# Reading a Binder Against the Rubrobacteraceae Phosphoesterase

The target is a phosphoesterase from Rubrobacteraceae, shown here as a sequence that may be one domain of the protein.

Target sequence: MRVVVLADTHLPRRAKRLPEALTPHLEGADAILHAGDLMDLALLDELEDYAPTLAVRGNLDPPDVRLPESRELELAGVRIAMIHDSGRKEGRARRMRRRFPDARVVVFGHSHIPLLEDDGALMLLNPGSPTDRRRQPQHTFALLDLADGEVEARILALP

Starting binder sequence: SIPAQAAKNFDPKEQAKFEMILSAFRNIASGKTTDPAEFTEEEVREHIELIRALLERARAAGDDTSEVDQLLKDVEAYLASL

This is the structural model for those sequences.
Amino acid sequence: MRVVVLADTHLPRRAKRLPEALTPHLEGADAILHAGDLMDLALLDELEDYAPTLAVRGNLDPPDVRLPESRELELAGVRIAMIHDSGRKEGRARRMRRRFPDARVVVFGHSHIPLLEDDGALMLLNPGSPTDRRRQPQHTFALLDLADGEVEARILALP
Amino acid sequence: SIPAQAAKNFDPKEQAKFEMILSAFRNIASGKTTDPAEFTEEEVREHIELIRALLERARAAGDDTSEVDQLLKDVEAYLASL
Repeated sequence: MRVVVLADTHLPRRAKRLPEALTPHLEGADAILHAGDLMDLALLDELEDYAPTLAVRGNLDPPDVRLPESRELELAGVRIAMIHDSGRKEGRARRMRRRFPDARVVVFGHSHIPLLEDDGALMLLNPGSPTDRRRQPQHTFALLDLADGEVEARILALP
Repeated sequence: SIPAQAAKNFDPKEQAKFEMILSAFRNIASGKTTDPAEFTEEEVREHIELIRALLERARAAGDDTSEVDQLLKDVEAYLASL
């Protein structure tokens, strides 16, 4: 199972649409996860046309949007938690283990800083932003490859 | 967890949708529904019908659907209690 992981798309403020370089990855996706700050909810309908999509509320999403603060799910035997703001860098892994004790992967966003850390028990994943890189050298997103309870993650740069 | 055999008869996108809905249904059935923004009652009913259609295909293929059948009964009982 291939999962495309996005966060902090900030449409239309930072870009009017998703980068064209994302299209082949979205077409190849079995599922899509968005860790919040979509800003335009029409993006969820666009992503759903590619594959089943789940999202969480970010701090810049409209207050009346029907998105939960966090989600917990299982895909291909892998337990995934998703939350927009994982808090401060210091103690993040401990806080995420405490908040989501059963999660193999915690997907988050907010900082626009791509991060992939895996200690074998807990993977921490921030895909970065495909549209709003801030001070990062590149726009990014992530892929999860899930099979029989095993996970492989990659952060990919966009032009 | 989802019975592996029921999962094997769906295409990858159908499988992902099935697992996403079942994850939400397990939260409902266990009383772990913590965020009212997750699903409306109408959305839960729509998802039950989708899961029923997928389970009919799985049963026709000879899959054991008993765990998911029980989960649907638990979710339907929750809806009836509202």

Every structure here is a computer model, and every binding outcome is a model's score for the interface, not a laboratory measurement.

## 1. p.Met20Phe + p.Asp35Trp + p.Ala37Val

Q: The baseline is the starting binder. On its second helix, Met20 packs against the target's Pro52 and Leu54. In the loop that follows, Asp35 packs on Pro68 and its side chain hydrogen-bonds to the backbone of Glu69, while Ala37 packs on Arg66, Leu67 and Pro68 and makes a backbone hydrogen bond to Arg66. What happens when all three change together?

A: The design is a poorer predicted binder, so the baseline stays. Phe20 reaches more of the target, including Ala31, Leu33, Leu73 and Leu75, but Trp35 finds no lasting contact and Val37 only grazes Arg66 and Leu67. Losing the loop's polar contacts probably costs more than the larger aromatic ring gains, though the three substitutions cannot be separated.

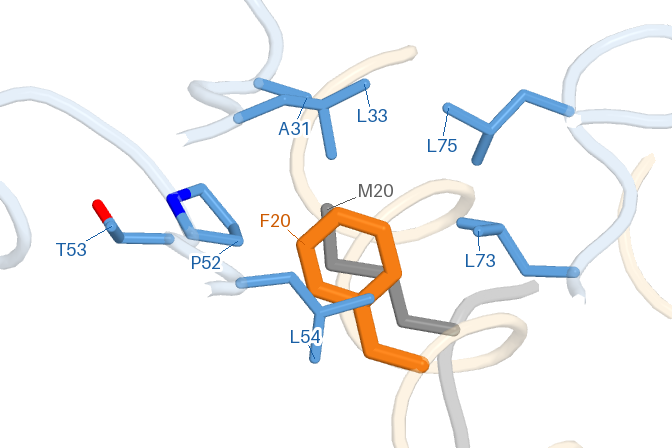
Close-up of p.Met20Phe with target residues Ala31, Leu33, Pro52, Thr53, Leu54, Leu73 and Leu75 (old side chain gray, new one orange, target residues blue). Throughout, dashed lines are the polar contacts of just the one model drawn; the text goes by what most predictions agree on, which may be fewer bonds.

## 2. p.Pro3Arg

Q: Pro3 sits on the binder's first helix and has no steady contact with the target. Does a long, positively charged side chain find something to do there?

A: Predicted affinity is essentially unchanged, and the baseline stays. Arg3 now lies against the target's Ala76 and Gly77. Neither carries a charge, so a likely reason for the flat result is that the arginine's charge goes unanswered.

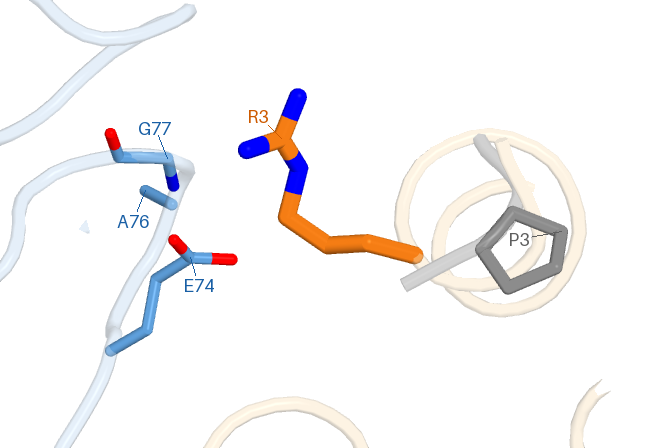
Close-up of p.Pro3Arg with target residues Glu74, Ala76 and Gly77, the old binder laid onto the new pose.

## 3. p.Pro12Glu + p.Lys13Arg + p.Ala16Leu

Q: These positions open the second helix. Pro12 packs on the target's Asp30. Lys13 packs on Asp30, Ala51 and Pro52, and its side chain hydrogen-bonds to the backbone of Tyr50. Ala16 rests on Met1. How does the design fare when all three are replaced?

A: It ranks far lower, and the baseline stays. The model no longer settles on a trustworthy placement for the binder, so no new contacts can be read. Glu12 would bring a negative charge towards Asp30, also negative, and repulsion may contribute. The bulkier Leu16 and the changed Lys13 are equally open suspects.

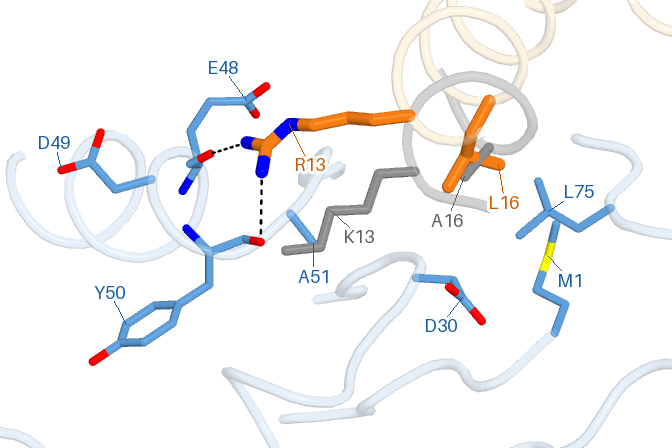
Close-up of p.Lys13Arg and p.Ala16Leu with target residues Met1, Asp30, Glu48, Asp49, Tyr50, Ala51 and Leu75.

## 4. p.Glu19Arg

Q: In the middle of the second helix, Glu19 packs on the target's Leu75, and its side chain hydrogen-bonds to the backbone of Ala76. What if its charge is reversed?

A: The design ranks level with the baseline, which is kept. Arg19 still packs on Leu75 and adds a salt bridge with Glu74, while the hydrogen bond to Ala76 disappears. One polar contact seems to be traded for another, which would fit the even result.

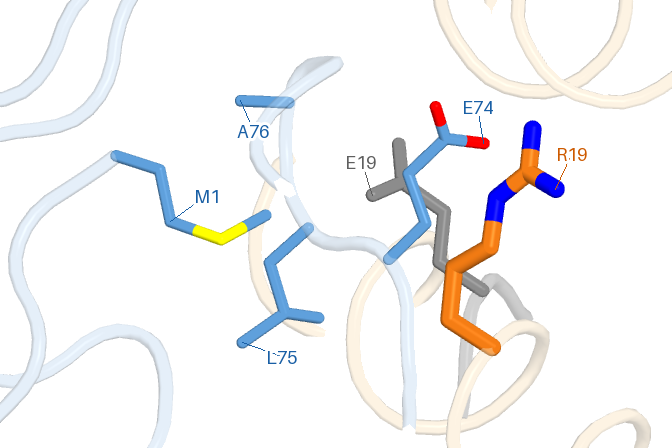
Close-up of p.Glu19Arg with target residues Met1, Glu74, Leu75 and Ala76.

## 5. p.Ile2Thr

Q: Ile2, near the binder's start, does no more than graze the target's Glu74. Does swapping this greasy side chain for a small polar one matter?

A: There is no meaningful difference in predicted affinity, and the baseline carries on. Thr2 makes no steady contact. With so little touching the target beforehand, there was probably little to lose.

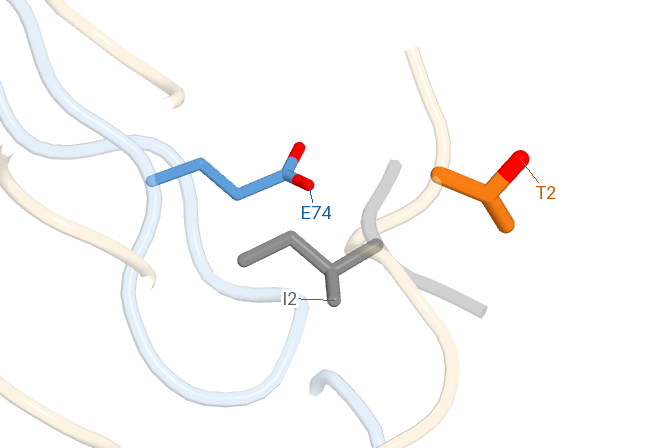
Close-up of p.Ile2Thr with target residue Glu74, the old binder laid onto the new pose.

## 6. p.Glu43Trp

Q: Glu43, on the third helix, forms a salt bridge with the target's Arg66. What follows when a large aromatic residue replaces that charge?

A: The predicted ranking hardly moves, and the baseline is retained. Trp43 has no steady contact, so the salt bridge is simply gone, and Glu38 loses its own with Arg71. Small packing gains appear elsewhere, at Met20, Lys32 and Glu38. The inference is that the Glu43 salt bridge adds little to the predicted binding.

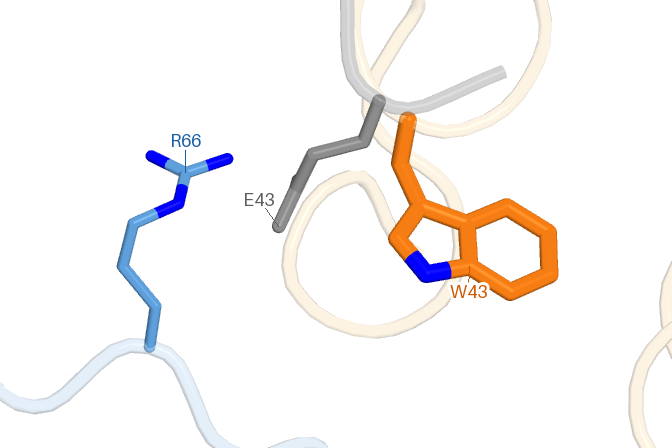
Close-up of p.Glu43Trp with target residue Arg66.

## 7. p.Ser1Val + p.Ser23Val + p.Thr40Val

Q: Ser23, on the second helix, packs on the target's Leu73, and its side chain hydrogen-bonds to the backbone of Glu74. Ser1 and Thr40 lie at the edges, brushing Glu74 and Arg66. What do three valines do?

A: Predicted affinity decreases sharply, and the baseline stays. Val23 merely skims Arg71, Glu72 and Leu73, Val1 still brushes Glu74, and Val40 has no steady contact. Valine's side chain cannot hydrogen-bond, so the loss at position 23 is a plausible cause, but this design alone cannot isolate it.

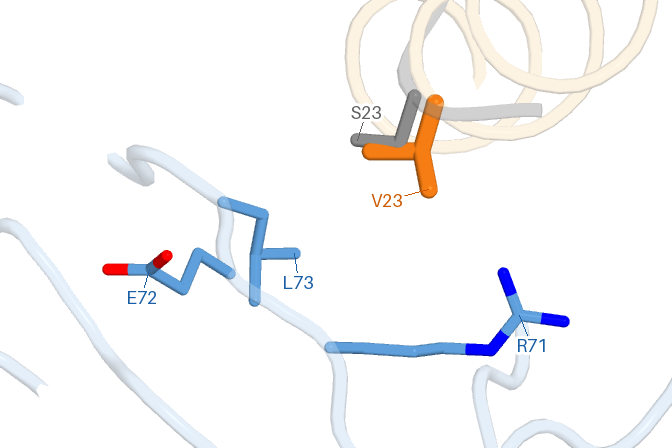
Close-up of p.Ser23Val with target residues Arg71, Glu72 and Leu73, the old binder laid onto the new pose.

## 8. p.Ser23Met

Q: Here Ser23 changes alone. It still starts with its packing on Leu73 and its side-chain hydrogen bond to the backbone of Glu74. Can a longer, greasy side chain do the job?

A: This is a poorer predicted binder than the baseline, which is kept. Met23 holds on to Leu73, and neighbouring Met20 gains contact with Leu75, yet the hydrogen bond to Glu74 is lost. Since greasy contact survives and the polar one does not, the missing hydrogen bond is the likelier reason.

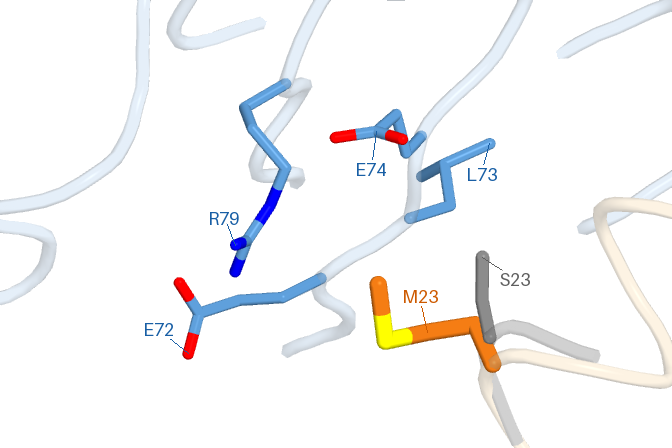
Close-up of p.Ser23Met with target residues Glu72, Leu73, Glu74 and Arg79.

## 9. p.Asn27Tyr

Q: Asn27 lies further along the second helix, lightly touching the target's Glu72. Would a bigger aromatic side chain grip better?

A: Predicted affinity stays about where it was, so the baseline does not change. Tyr27 leaves Glu72 and touches Pro68 and Ser70, again only lightly. Ser23's hydrogen bond shifts from the backbone of Glu74 to that of Glu72. The extra size appears to buy no firm contact.

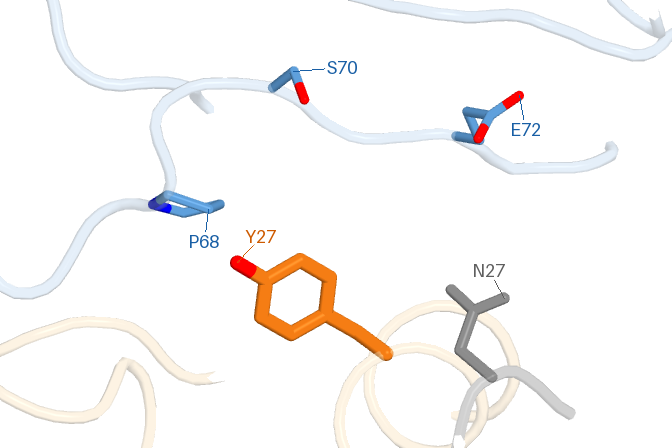
Close-up of p.Asn27Tyr with target residues Pro68, Ser70 and Glu72.

## 10. p.Ala7Lys + p.Pro12Lys + p.Lys17Arg

Q: Ala7, on the first helix, has no steady contact. On the second, Pro12 packs on the target's Asp30, while Lys17 packs on Pro52 and forms a salt bridge with Glu48. What does this set, which adds two positive charges and keeps a third, do?

A: The design is a better predicted binder and becomes the new baseline. Lys7 forms a salt bridge with Asp148, Lys12 packs on Asp30, and Arg17 keeps both of its predecessor's contacts. Positive side chains facing acidic residues offer a reasonable explanation, although the gain belongs to the set and not to any one member.

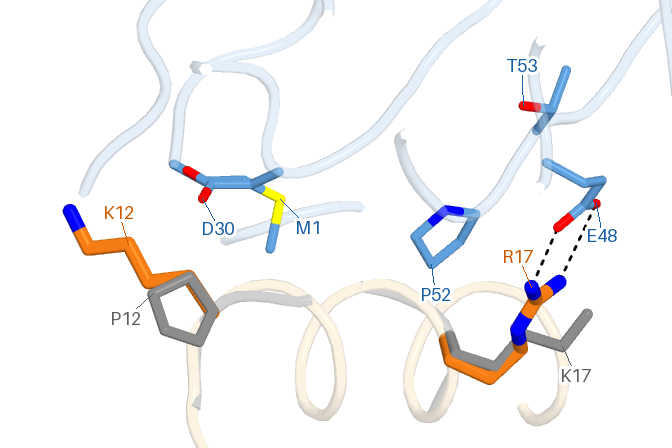
Close-up of p.Lys17Arg and p.Pro12Lys with target residues Met1, Asp30, Glu48, Pro52 and Thr53.

## 11. p.Pro3Arg

Q: The substitution from design 2 returns, now on the new baseline. Pro3 still has no steady contact. Does the changed background alter the answer?

A: This time the design ranks lower, and the baseline stays. Arg3 packs on Ala76 and Gly77 as before and also gains a salt bridge with Glu74. On paper that is an improvement, so the contacts do not explain the drop.

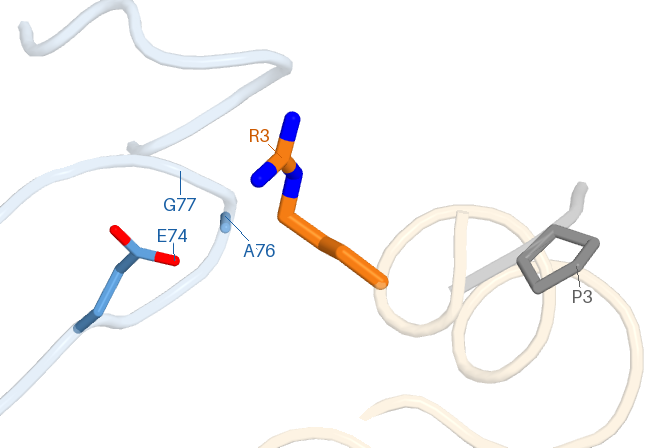
Close-up of p.Pro3Arg with target residues Glu74, Ala76 and Gly77, the old binder laid onto the new pose.

## 12. p.Asp11Thr + p.Arg17Lys + p.Met20Phe

Q: Asp11, in the loop before the second helix, has no steady contact. Arg17 packs on the target's Pro52 and pairs with Glu48, and Met20 packs on Pro52 and Leu54. How does this combination compare?

A: It is a poorer predicted binder, and the baseline is unchanged. Phe20 again spreads over more of the target, adding Leu33, Thr53, Leu73 and Leu75. Lys17 keeps Pro52 but not the salt bridge with Glu48, and Lys7 loses its partner Asp148. Two lost charge pairs may outweigh the added greasy contact, but the substitutions remain entangled.

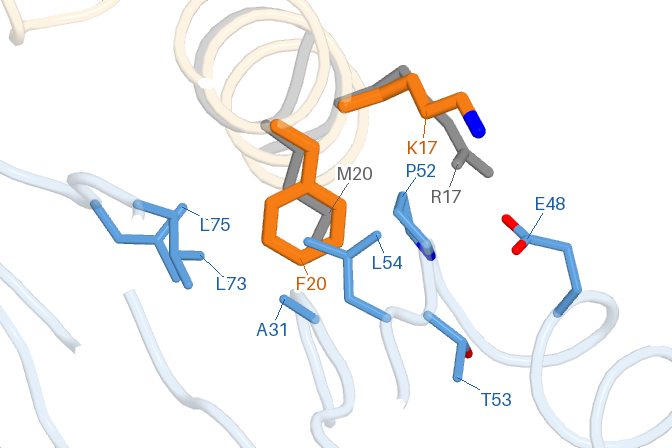
Close-up of p.Met20Phe and p.Arg17Lys with target residues Ala31, Glu48, Pro52, Thr53, Leu54, Leu73 and Leu75.

## 13. p.Lys13Met + p.Pro36Asn + p.Phe39Val

Q: Lys13 packs on the target's Asp30, Ala51 and Pro52 and hydrogen-bonds through its side chain to the backbone of Tyr50. In the loop, Pro36 packs on Arg66 and Leu67, and Phe39 grazes Arg66. What happens when all three change?

A: Predicted affinity decreases, and the baseline stays. Met13 keeps the packing but loses the hydrogen bond, as an uncharged, greasy side chain would. Asn36 makes a backbone hydrogen bond to Arg66, and Val39 still only grazes it. The salt bridges of Lys7 and Glu38 vanish too. Loss of polar contacts is the likely theme, with no single culprit.

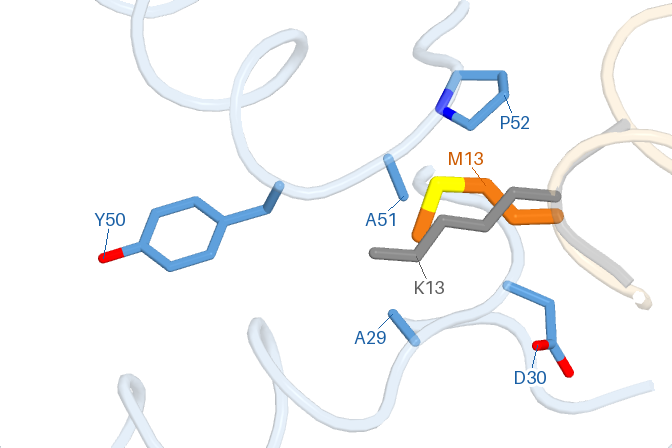
Close-up of p.Lys13Met with target residues Ala29, Asp30, Tyr50, Ala51 and Pro52.

## 14. p.Lys7Arg + p.Glu19Arg + p.Glu38Arg

Q: Lys7 pairs with the target's Asp148. Glu19 packs on Leu75 and hydrogen-bonds through its side chain to the backbone of Ala76. Glu38, in the loop, pairs with Arg71. What if all three become arginine?

A: The design ranks far lower, and the baseline stays. The model gives no dependable placement, so contacts cannot be compared. Arg38 would set a positive charge near Arg71, and repulsion is one possible reason. Glu19Arg alone was neutral on the starting binder, but that does not clear it here.

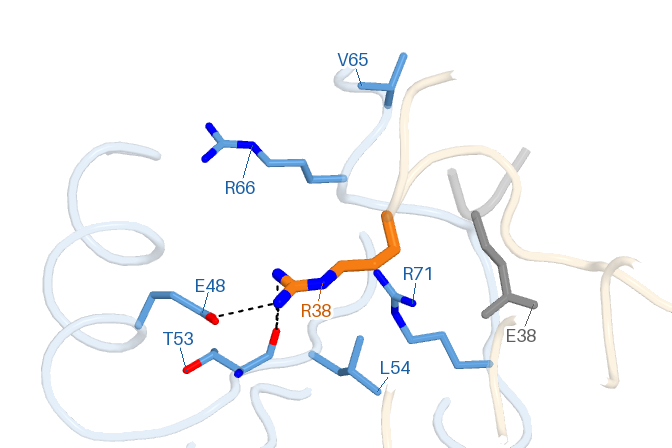
Close-up of p.Glu38Arg with target residues Glu48, Thr53, Leu54, Val65, Arg66 and Arg71.

## 15. p.His47Leu

Q: His47, on the third helix, has no steady contact with the target. Can a greasy replacement there have any effect?

A: The design ranks higher and becomes the baseline. Leu47 does not touch the target either. Elsewhere, Lys32 packs on Glu72 and Ala37 on Leu67 and Pro68, while Arg17 and Glu38 lose their salt bridges. These mixed changes leave the gain unexplained.

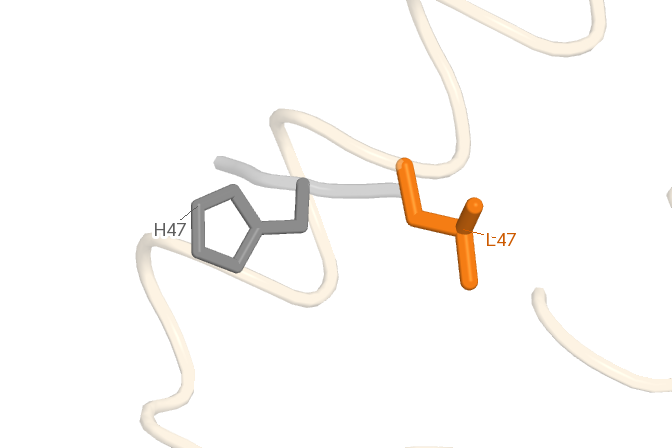
Close-up of p.His47Leu, with no target residue close enough to be drawn.

## 16. p.Pro36Val

Q: In the current baseline, Pro36 makes a backbone hydrogen bond to the target's Arg66. What does valine do in its place?

A: Predicted affinity falls steeply, and the baseline holds. Val36 packs on Arg66 without the hydrogen bond. Lys7 also loses its salt bridge with Asp148, and Lys32 its salt bridge with Asp102. The loss of these polar contacts is consistent with the large drop.

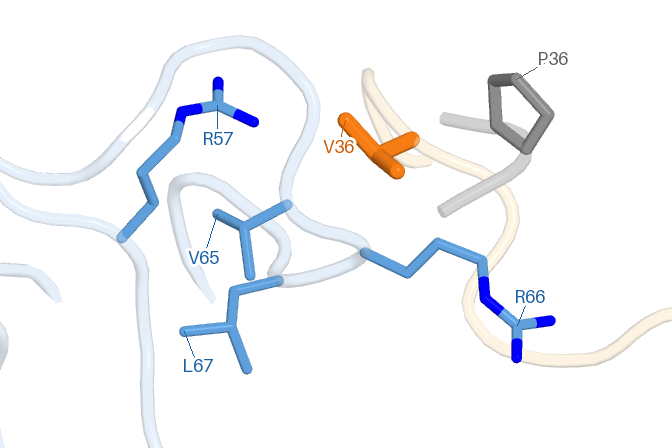
Close-up of p.Pro36Val with target residues Arg57, Val65, Arg66 and Leu67, the old binder laid onto the new pose.

## The final design

The best predicted binder is design 15, which carries p.Ala7Lys + p.Pro12Lys + p.Lys17Arg + p.His47Leu. It ranks far higher than the starting binder.

Final binder sequence: SIPAQAKKNFDKKEQARFEMILSAFRNIASGKTTDPAEFTEEEVRELIELIRALLERARAAGDDTSEVDQLLKDVEAYLASL

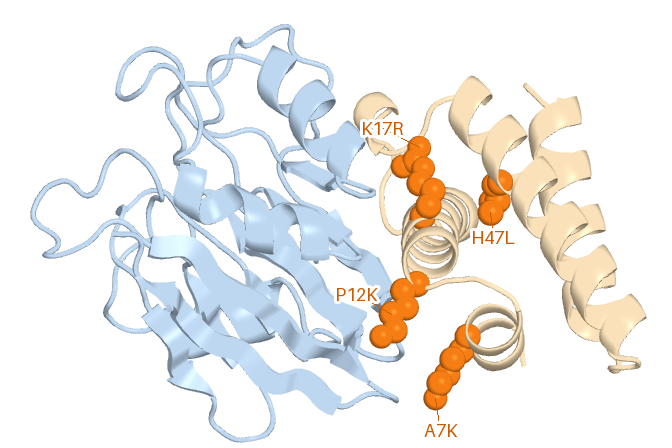
The whole final complex, with the target pale blue, the binder pale orange and the side chains that differ from the start as orange spheres.

## What this target wants from a binder

The predictions favor a second helix that combines greasy and polar contacts. Met20 covers Pro52 and Leu54; phenylalanine there reaches further, but both designs containing it rank lower, always alongside other substitutions. Position 23 wants a small polar side chain that can hydrogen-bond to the target's backbone: methionine alone does worse, and valine appears in a much poorer set. Lys13 is best kept, though its replacements were never tested alone. Position 19 accepts glutamate or, on the starting binder, arginine.

Positive charge is favored at positions 7 and 12, near the target's Asp148 and Asp30, with credit shared across design 10. Arg17 belongs to that same set, but its salt bridge with Glu48 is absent from the final design, so its value is less certain. More positive charge is not automatically better, as Arg3 shows.

In the loop, Pro36 should stay, since valine alone is costly. Asp35 and Ala37 also merit caution, because the design that changed both is poorer. Positions 2, 27 and 43 tolerated their single substitutions on the starting binder. Leu47 helps without touching the target, a reminder that a list of contacts does not capture everything behind a prediction.